# Designing an antibody Fv against an MDMPI C-terminal domain-containing protein

The target is an MDMPI C-terminal domain-containing protein from Thermomonosporaceae.

Target sequence: MDDGRTPELRLAALAAHLSARRLDVGLDSRGLRVRKAQAKGHVEDTISCRVRPEDGGRLWYFTSGGEPIAPADRVTDAAVFVLGHLAGEGR

Starting Fv, each chain numbered sequentially: VH: EVKLVESGGGLVKPGGSLKLSCAASGFNFLDYIYSWIRQTPEKRLEWVATIYVIEGLTYYPDSVKGRFTISKDNARNTLYLQMSSLRSGDTALYYCTRYHFLDPDSNVWGQGTTVTVSS VL: DVLMTQTPLSLPVSLGDQASISCRSSQSLSDFSGNSPVEWYLQKPGQSPKLLIYKVSNRASGVPDRFSGSGSGTDFTLKISRVEAEDLGVYYCFQNDPTHRTFGSGTKLEIK

All structures and outcomes here come from computation, so the effects are plausible predictions that no measurement has verified.

## The heavy-chain loops and the helix

The first design makes the swap H:L102S, and it likely binds more loosely than the reference, the best design so far and initially the starting Fv. (H: and L: mark heavy- and light-chain residues; unprefixed residues are the target's.) In CDR-H3, H:L102 rests against E8 on the target's helix and against D28 and S29. Serine only grazes E8, which suggests that it is too short to fill this space.

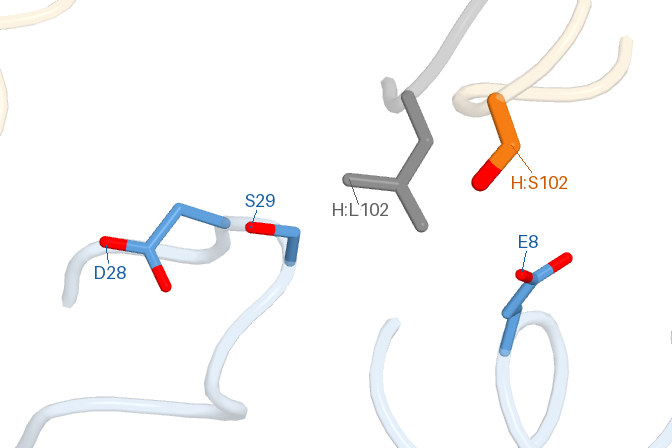
H:L102S beside E8, D28 and S29, with the old side chain gray, the new one orange and the target's residues blue. The close-ups each come from a single predicted structure, whose polar contacts are dashed; the text follows the consensus of the predictions, so the two can differ.

The next design combines H:Y32S, H:F101K and L:S33A, which is predicted to hurt binding badly. The model cannot place this variant reliably. In the reference, H:Y32 brushes R5 and L9, H:F101 lies against E8, A12, L27 and D28, and L:S33 hydrogen-bonds to R33. Putting a charge against A12 and L27 could be costly, but the swaps cannot be judged separately.

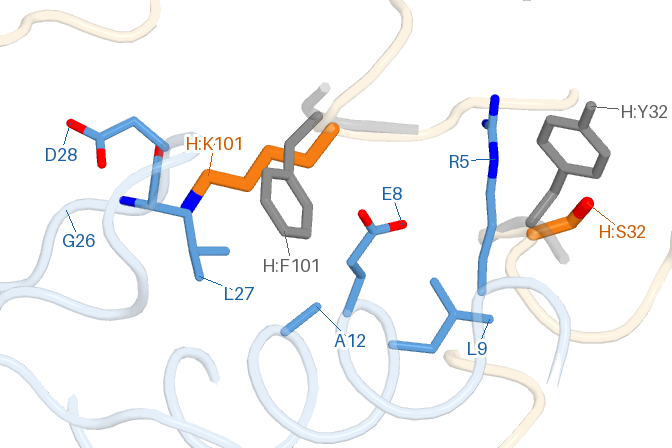
H:F101K and H:Y32S laid onto the earlier design's pose, near R5, E8, L9, A12, L27 and D28.

The expected consequence of H:E55D is weakened binding. In CDR-H2, H:E55 forms a salt bridge with R10 and leans on A13. Aspartate keeps the charge but is one methylene shorter, and it makes only glancing contacts. The salt bridge apparently depends on reach as well as charge.

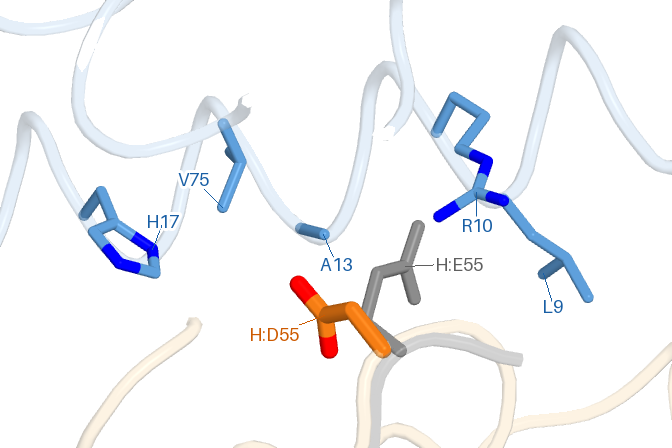
H:E55D with L9, R10, A13, H17 and V75.

With H:Y52I, the binder is likely much looser than the reference. The H:Y52 ring covers A12, A13 and A16, whose small side chains leave a flat patch on the helix. The isoleucine variant yields no trustworthy complex, so its contacts are unknown, but a branched side chain may be a poor substitute for a broad ring.

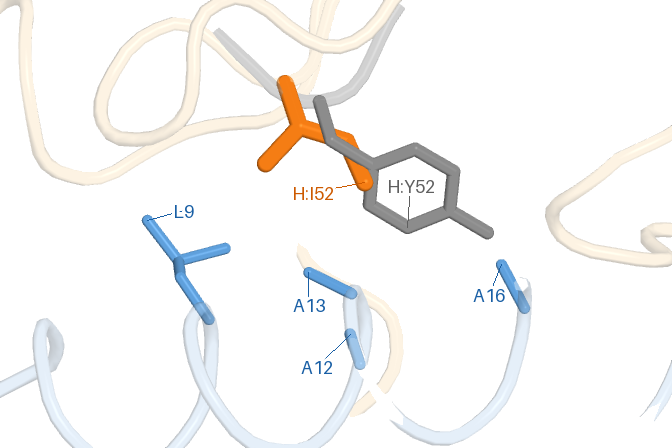
H:Y52I with L9, A12, A13 and A16.

## CDR-L1 and the strands

Together, H:L30G, L:D31P and L:G34S are predicted to help binding. L:D31 only skims V25 and G26, whereas proline settles against D24 and R35 on the target's strands. It also removes a negative charge near D24 and may stiffen the loop. H:30 touches L9 lightly before and after, and L:34 makes no lasting contact in either form. The proline offers the most visible explanation, though it is not tested alone. All three swaps enter the reference.

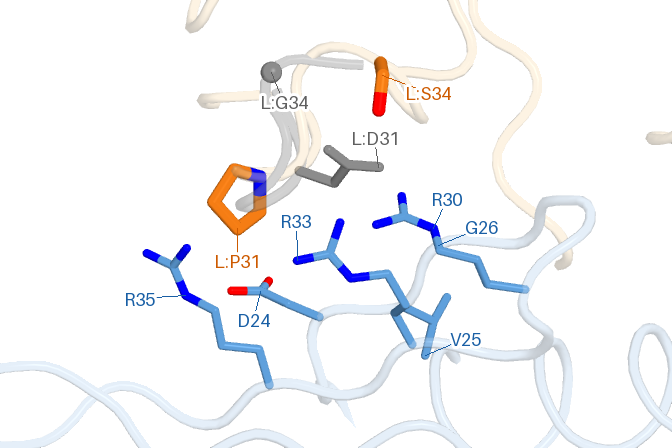
L:D31P and L:G34S near D24, V25, G26, R33 and R35.

## The heavy chain around L9

The modelled consequence of H:Y32N with H:I33V is greatly weakened binding. Both CDR-H1 positions touch L9 only lightly, before and after. The larger differences lie nearby: H:I54 leaves T6 and L9, and H:H100 loses its hydrogen bond to E8. The bulkier original pair may support the neighboring loops.

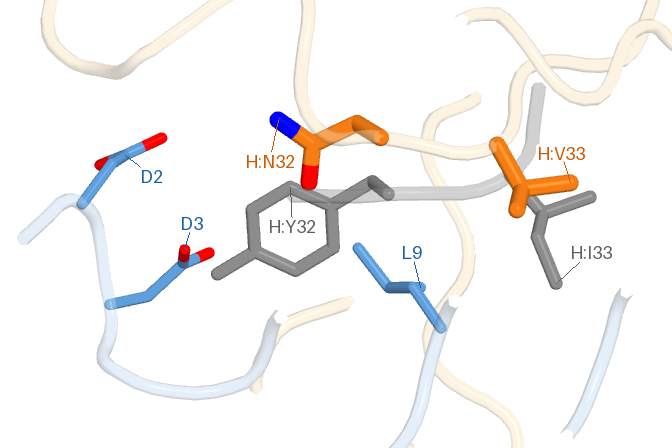
H:Y32N and H:I33V with D2, D3 and L9, the old binder laid onto the new pose.

A design carrying H:I33L, H:L57I and H:F101E is likely far looser than the reference, and its position on the target is uncertain. The first two swaps reshape aliphatic side chains near L9 and H17. The third puts a carboxylate where phenylalanine meets A12, L27 and the acidic E8 and D28. As with the earlier lysine, a charge at H:101 is a reasonable suspect, but the accompanying swaps prevent a verdict.

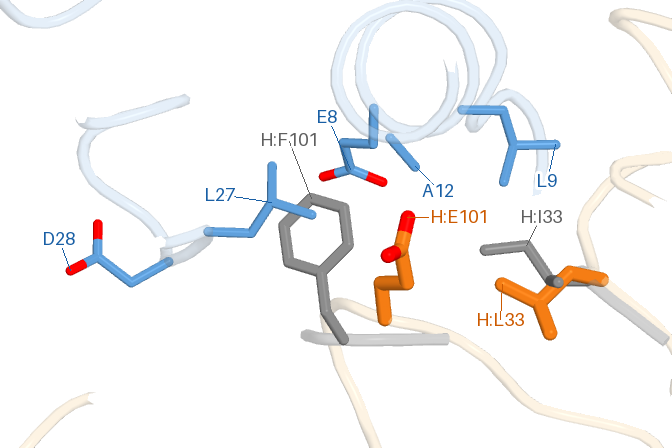
H:F101E and H:I33L laid onto the earlier design's pose, near E8, L9, A12, L27 and D28.

## CDR-L3, between helix and strand

The single swap L:P98F is predicted to help binding. Proline contacts A15, A16 and S19, all on the helix. Phenylalanine keeps A15 and A16 and extends to V25 and L27 on the adjacent strand. H:F101 gives up E8 and D28, but burying the nonpolar surface between helix and strand probably outweighs that loss. This design becomes the reference.

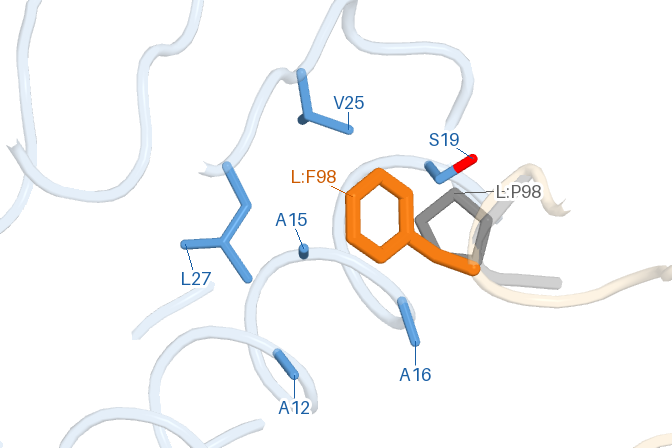
L:P98F with A12, A15, A16, S19, V25 and L27.

## The rim of the interface

The expected consequence of H:N28K is preserved binding. In CDR-H1, asparagine just reaches M1, and lysine finds no steady partner. H:I54 shifts from T6 and L9 toward D73 and V75 with no evident net effect. The swap is not retained.

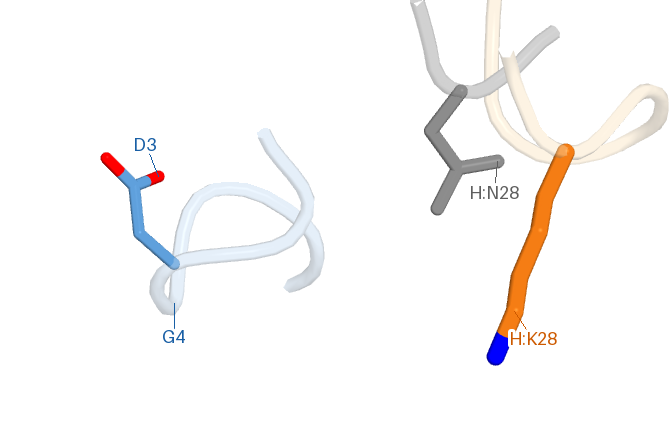
H:N28K with D3 and G4.

With L:P31Y, the binder is likely on par with the reference. Tyrosine keeps proline's contacts with D24 and R35 and adds a backbone hydrogen bond to D24. Two very different uncharged residues thus seem to serve equally, so proline's rigidity is probably not essential. The reference keeps L:P31.

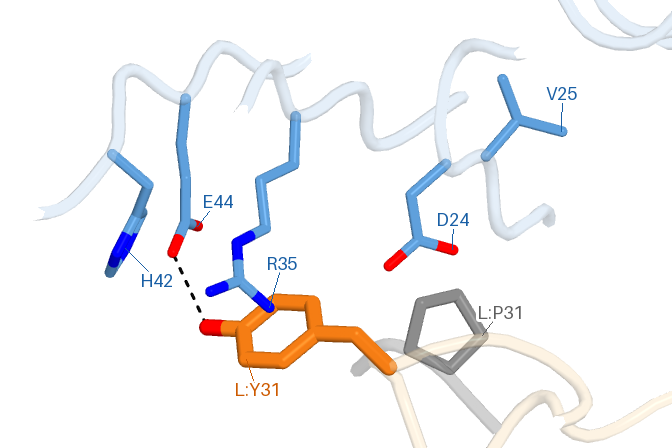
L:P31Y with D24, V25, R35, H42 and E44.

The charge reversal L:D97K is predicted to hurt binding severely. This CDR-L3 position keeps its backbone hydrogen bond to S19, and lysine adds a salt bridge with D24. In CDR-H3, however, H:D103 loses its salt bridge with R5 and H:H100 moves off E8. The local contacts do not explain the outcome, and the new ion pair may come at the price of a poorer fit elsewhere.

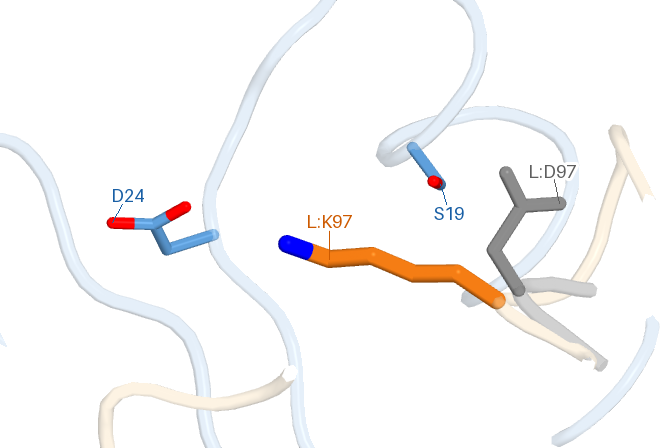
L:D97K with S19 and D24.

## CDR-H2 and its neighbors

The modelled consequence of pairing H:L57F with H:L102H is weakened binding. H:F57 keeps leucine's contact with H17 and adds V75, while H:H102 meets E8, L27 and D28 just as leucine does. The contacts alone give no reason for the decline. Histidine, like serine before it, is more polar than leucine and may suit this spot less well, but either swap could be responsible.

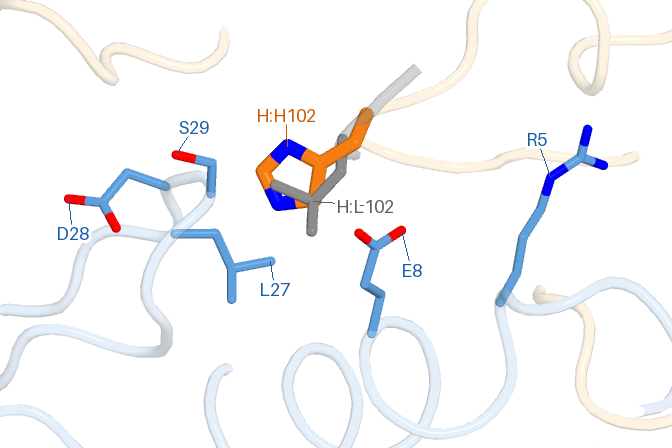
H:L102H with R5, E8, L27, D28 and S29.

With H:I54Y and L:D97N, the binder is likely tighter than the reference. H:I54 sits against T6, L9 and R10. Tyrosine keeps R10 and spreads to D3, G4 and D73, a polar loop surface that could suit a ring bearing a hydroxyl. H:Y32 and H:H100 now contact L9, and H:D31 gains a backbone hydrogen bond to R10. L:N97 only brushes S19, so neither the charge nor the hydrogen bond of L:D97 appears indispensable. The pair shares the credit and is carried forward.

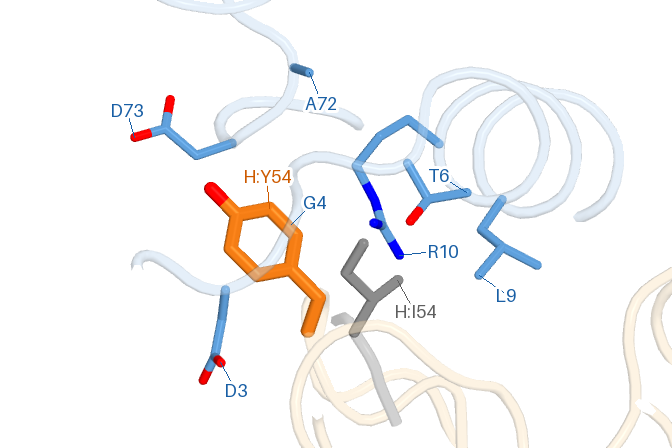
H:I54Y with D3, G4, T6, L9, R10, A72 and D73.

The swap H:Y52Q is predicted to hurt binding greatly. Glutamine retains A16 but leaves A12 and A13, and the salt bridge from H:E55 to R10 disappears too. Since neither an aliphatic nor a polar replacement fares well, the flat ring probably matters, both for covering the alanines and for positioning the rest of CDR-H2.

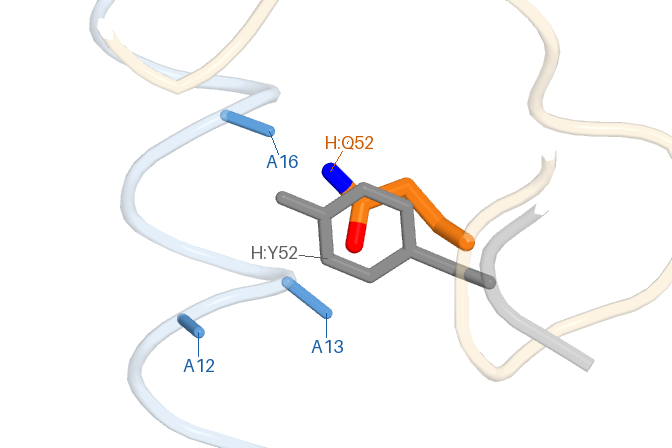
H:Y52Q with A12, A13 and A16.

## The N-terminal loop and the strand face

The expected consequence of combining H:N28Y, H:D31K and L:F32Y is much weaker binding. H:28 goes from grazing D2 and D3 to having no stable contact. H:D31, although close to the like-charged D3, hydrogen-bonds to G4, R5, T6 and R10, and lysine trades all of this for contact with D2. L:Y32 keeps V25, R33 and R35 and gains a hydrogen bond to E44, but loses D24 and G26. The broken H:D31 network is a plausible cause, though no design isolates it.

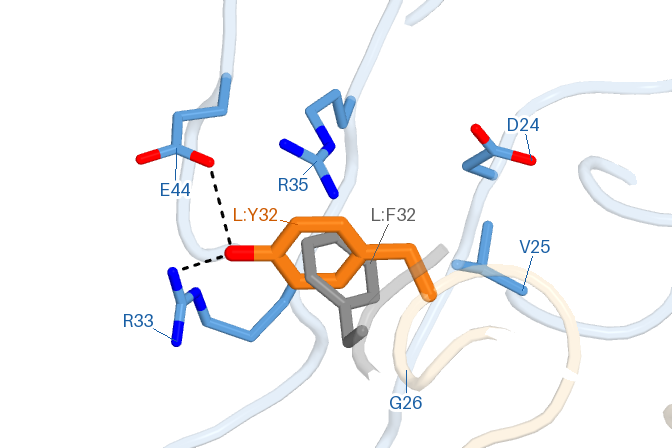
L:F32Y with D24, V25, G26, R33, R35 and E44, the old binder laid onto the new pose.

With L:F98L, the binder is likely far looser than the reference. Phenylalanine spans A12, A15, A16, V25 and L27, whereas leucine reaches only A15 and A16. Like the original proline, it stays on the helix. Nonpolar character alone seems insufficient without the size to reach the strand.

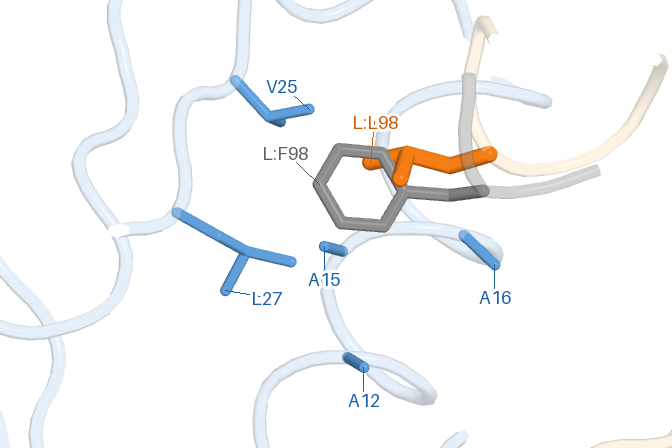
L:F98L with A12, A15, A16, V25 and L27.

## What the target wants

The best design overall carries H:L30G, H:I54Y, L:D31P, L:G34S, L:D97N and L:P98F. It is predicted to bind far better than the starting Fv, with a confidently modelled interface.

Its sequence: VH: EVKLVESGGGLVKPGGSLKLSCAASGFNFGDYIYSWIRQTPEKRLEWVATIYVYEGLTYYPDSVKGRFTISKDNARNTLYLQMSSLRSGDTALYYCTRYHFLDPDSNVWGQGTTVTVSS VL: DVLMTQTPLSLPVSLGDQASISCRSSQSLSPFSSNSPVEWYLQKPGQSPKLLIYKVSNRASGVPDRFSGSGSGTDFTLKISRVEAEDLGVYYCFQNNFTHRTFGSGTKLEIK

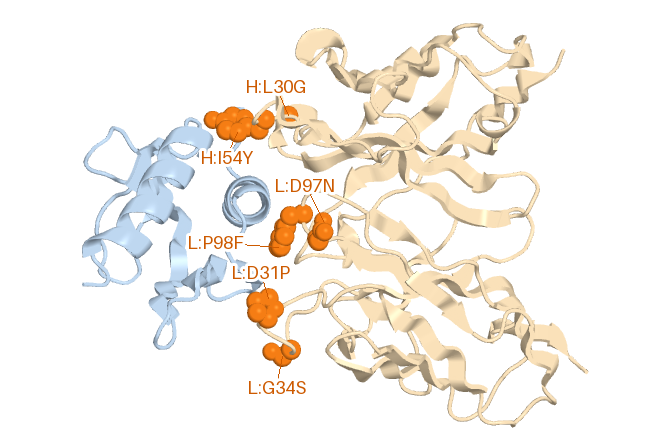
The whole final complex, with the target pale blue, the binder pale orange and the side chains that differ from the start as orange spheres.

The predictions favor aromatic rings over the alanine-rich helix: H:Y52 across A12, A13 and A16, and L:F98 bridging to V25 and L27. They also favor leucine at H:102, against E8, L27 and D28, and glutamate at H:55, long enough to pair with R10. These preferences rest on single swaps.

Designs with several swaps give less certain guidance. They support tyrosine at H:54, hydrogen-bonding aspartate at H:31, H:Y32 and H:I33 beside L9, and phenylalanine at H:101 and L:32. The rim appears more tolerant, accepting proline or tyrosine at L:31, asparagine or lysine at H:28, and aspartate or asparagine at L:97.

The predictions argue against replacing the rings at H:52 and L:98 with smaller side chains, shortening H:55 or H:102, placing lysine at L:97 and, more tentatively, charging H:101. An added salt bridge or hydrogen bond is no guarantee of better predicted binding, so each swap is best judged by what happens across the whole interface.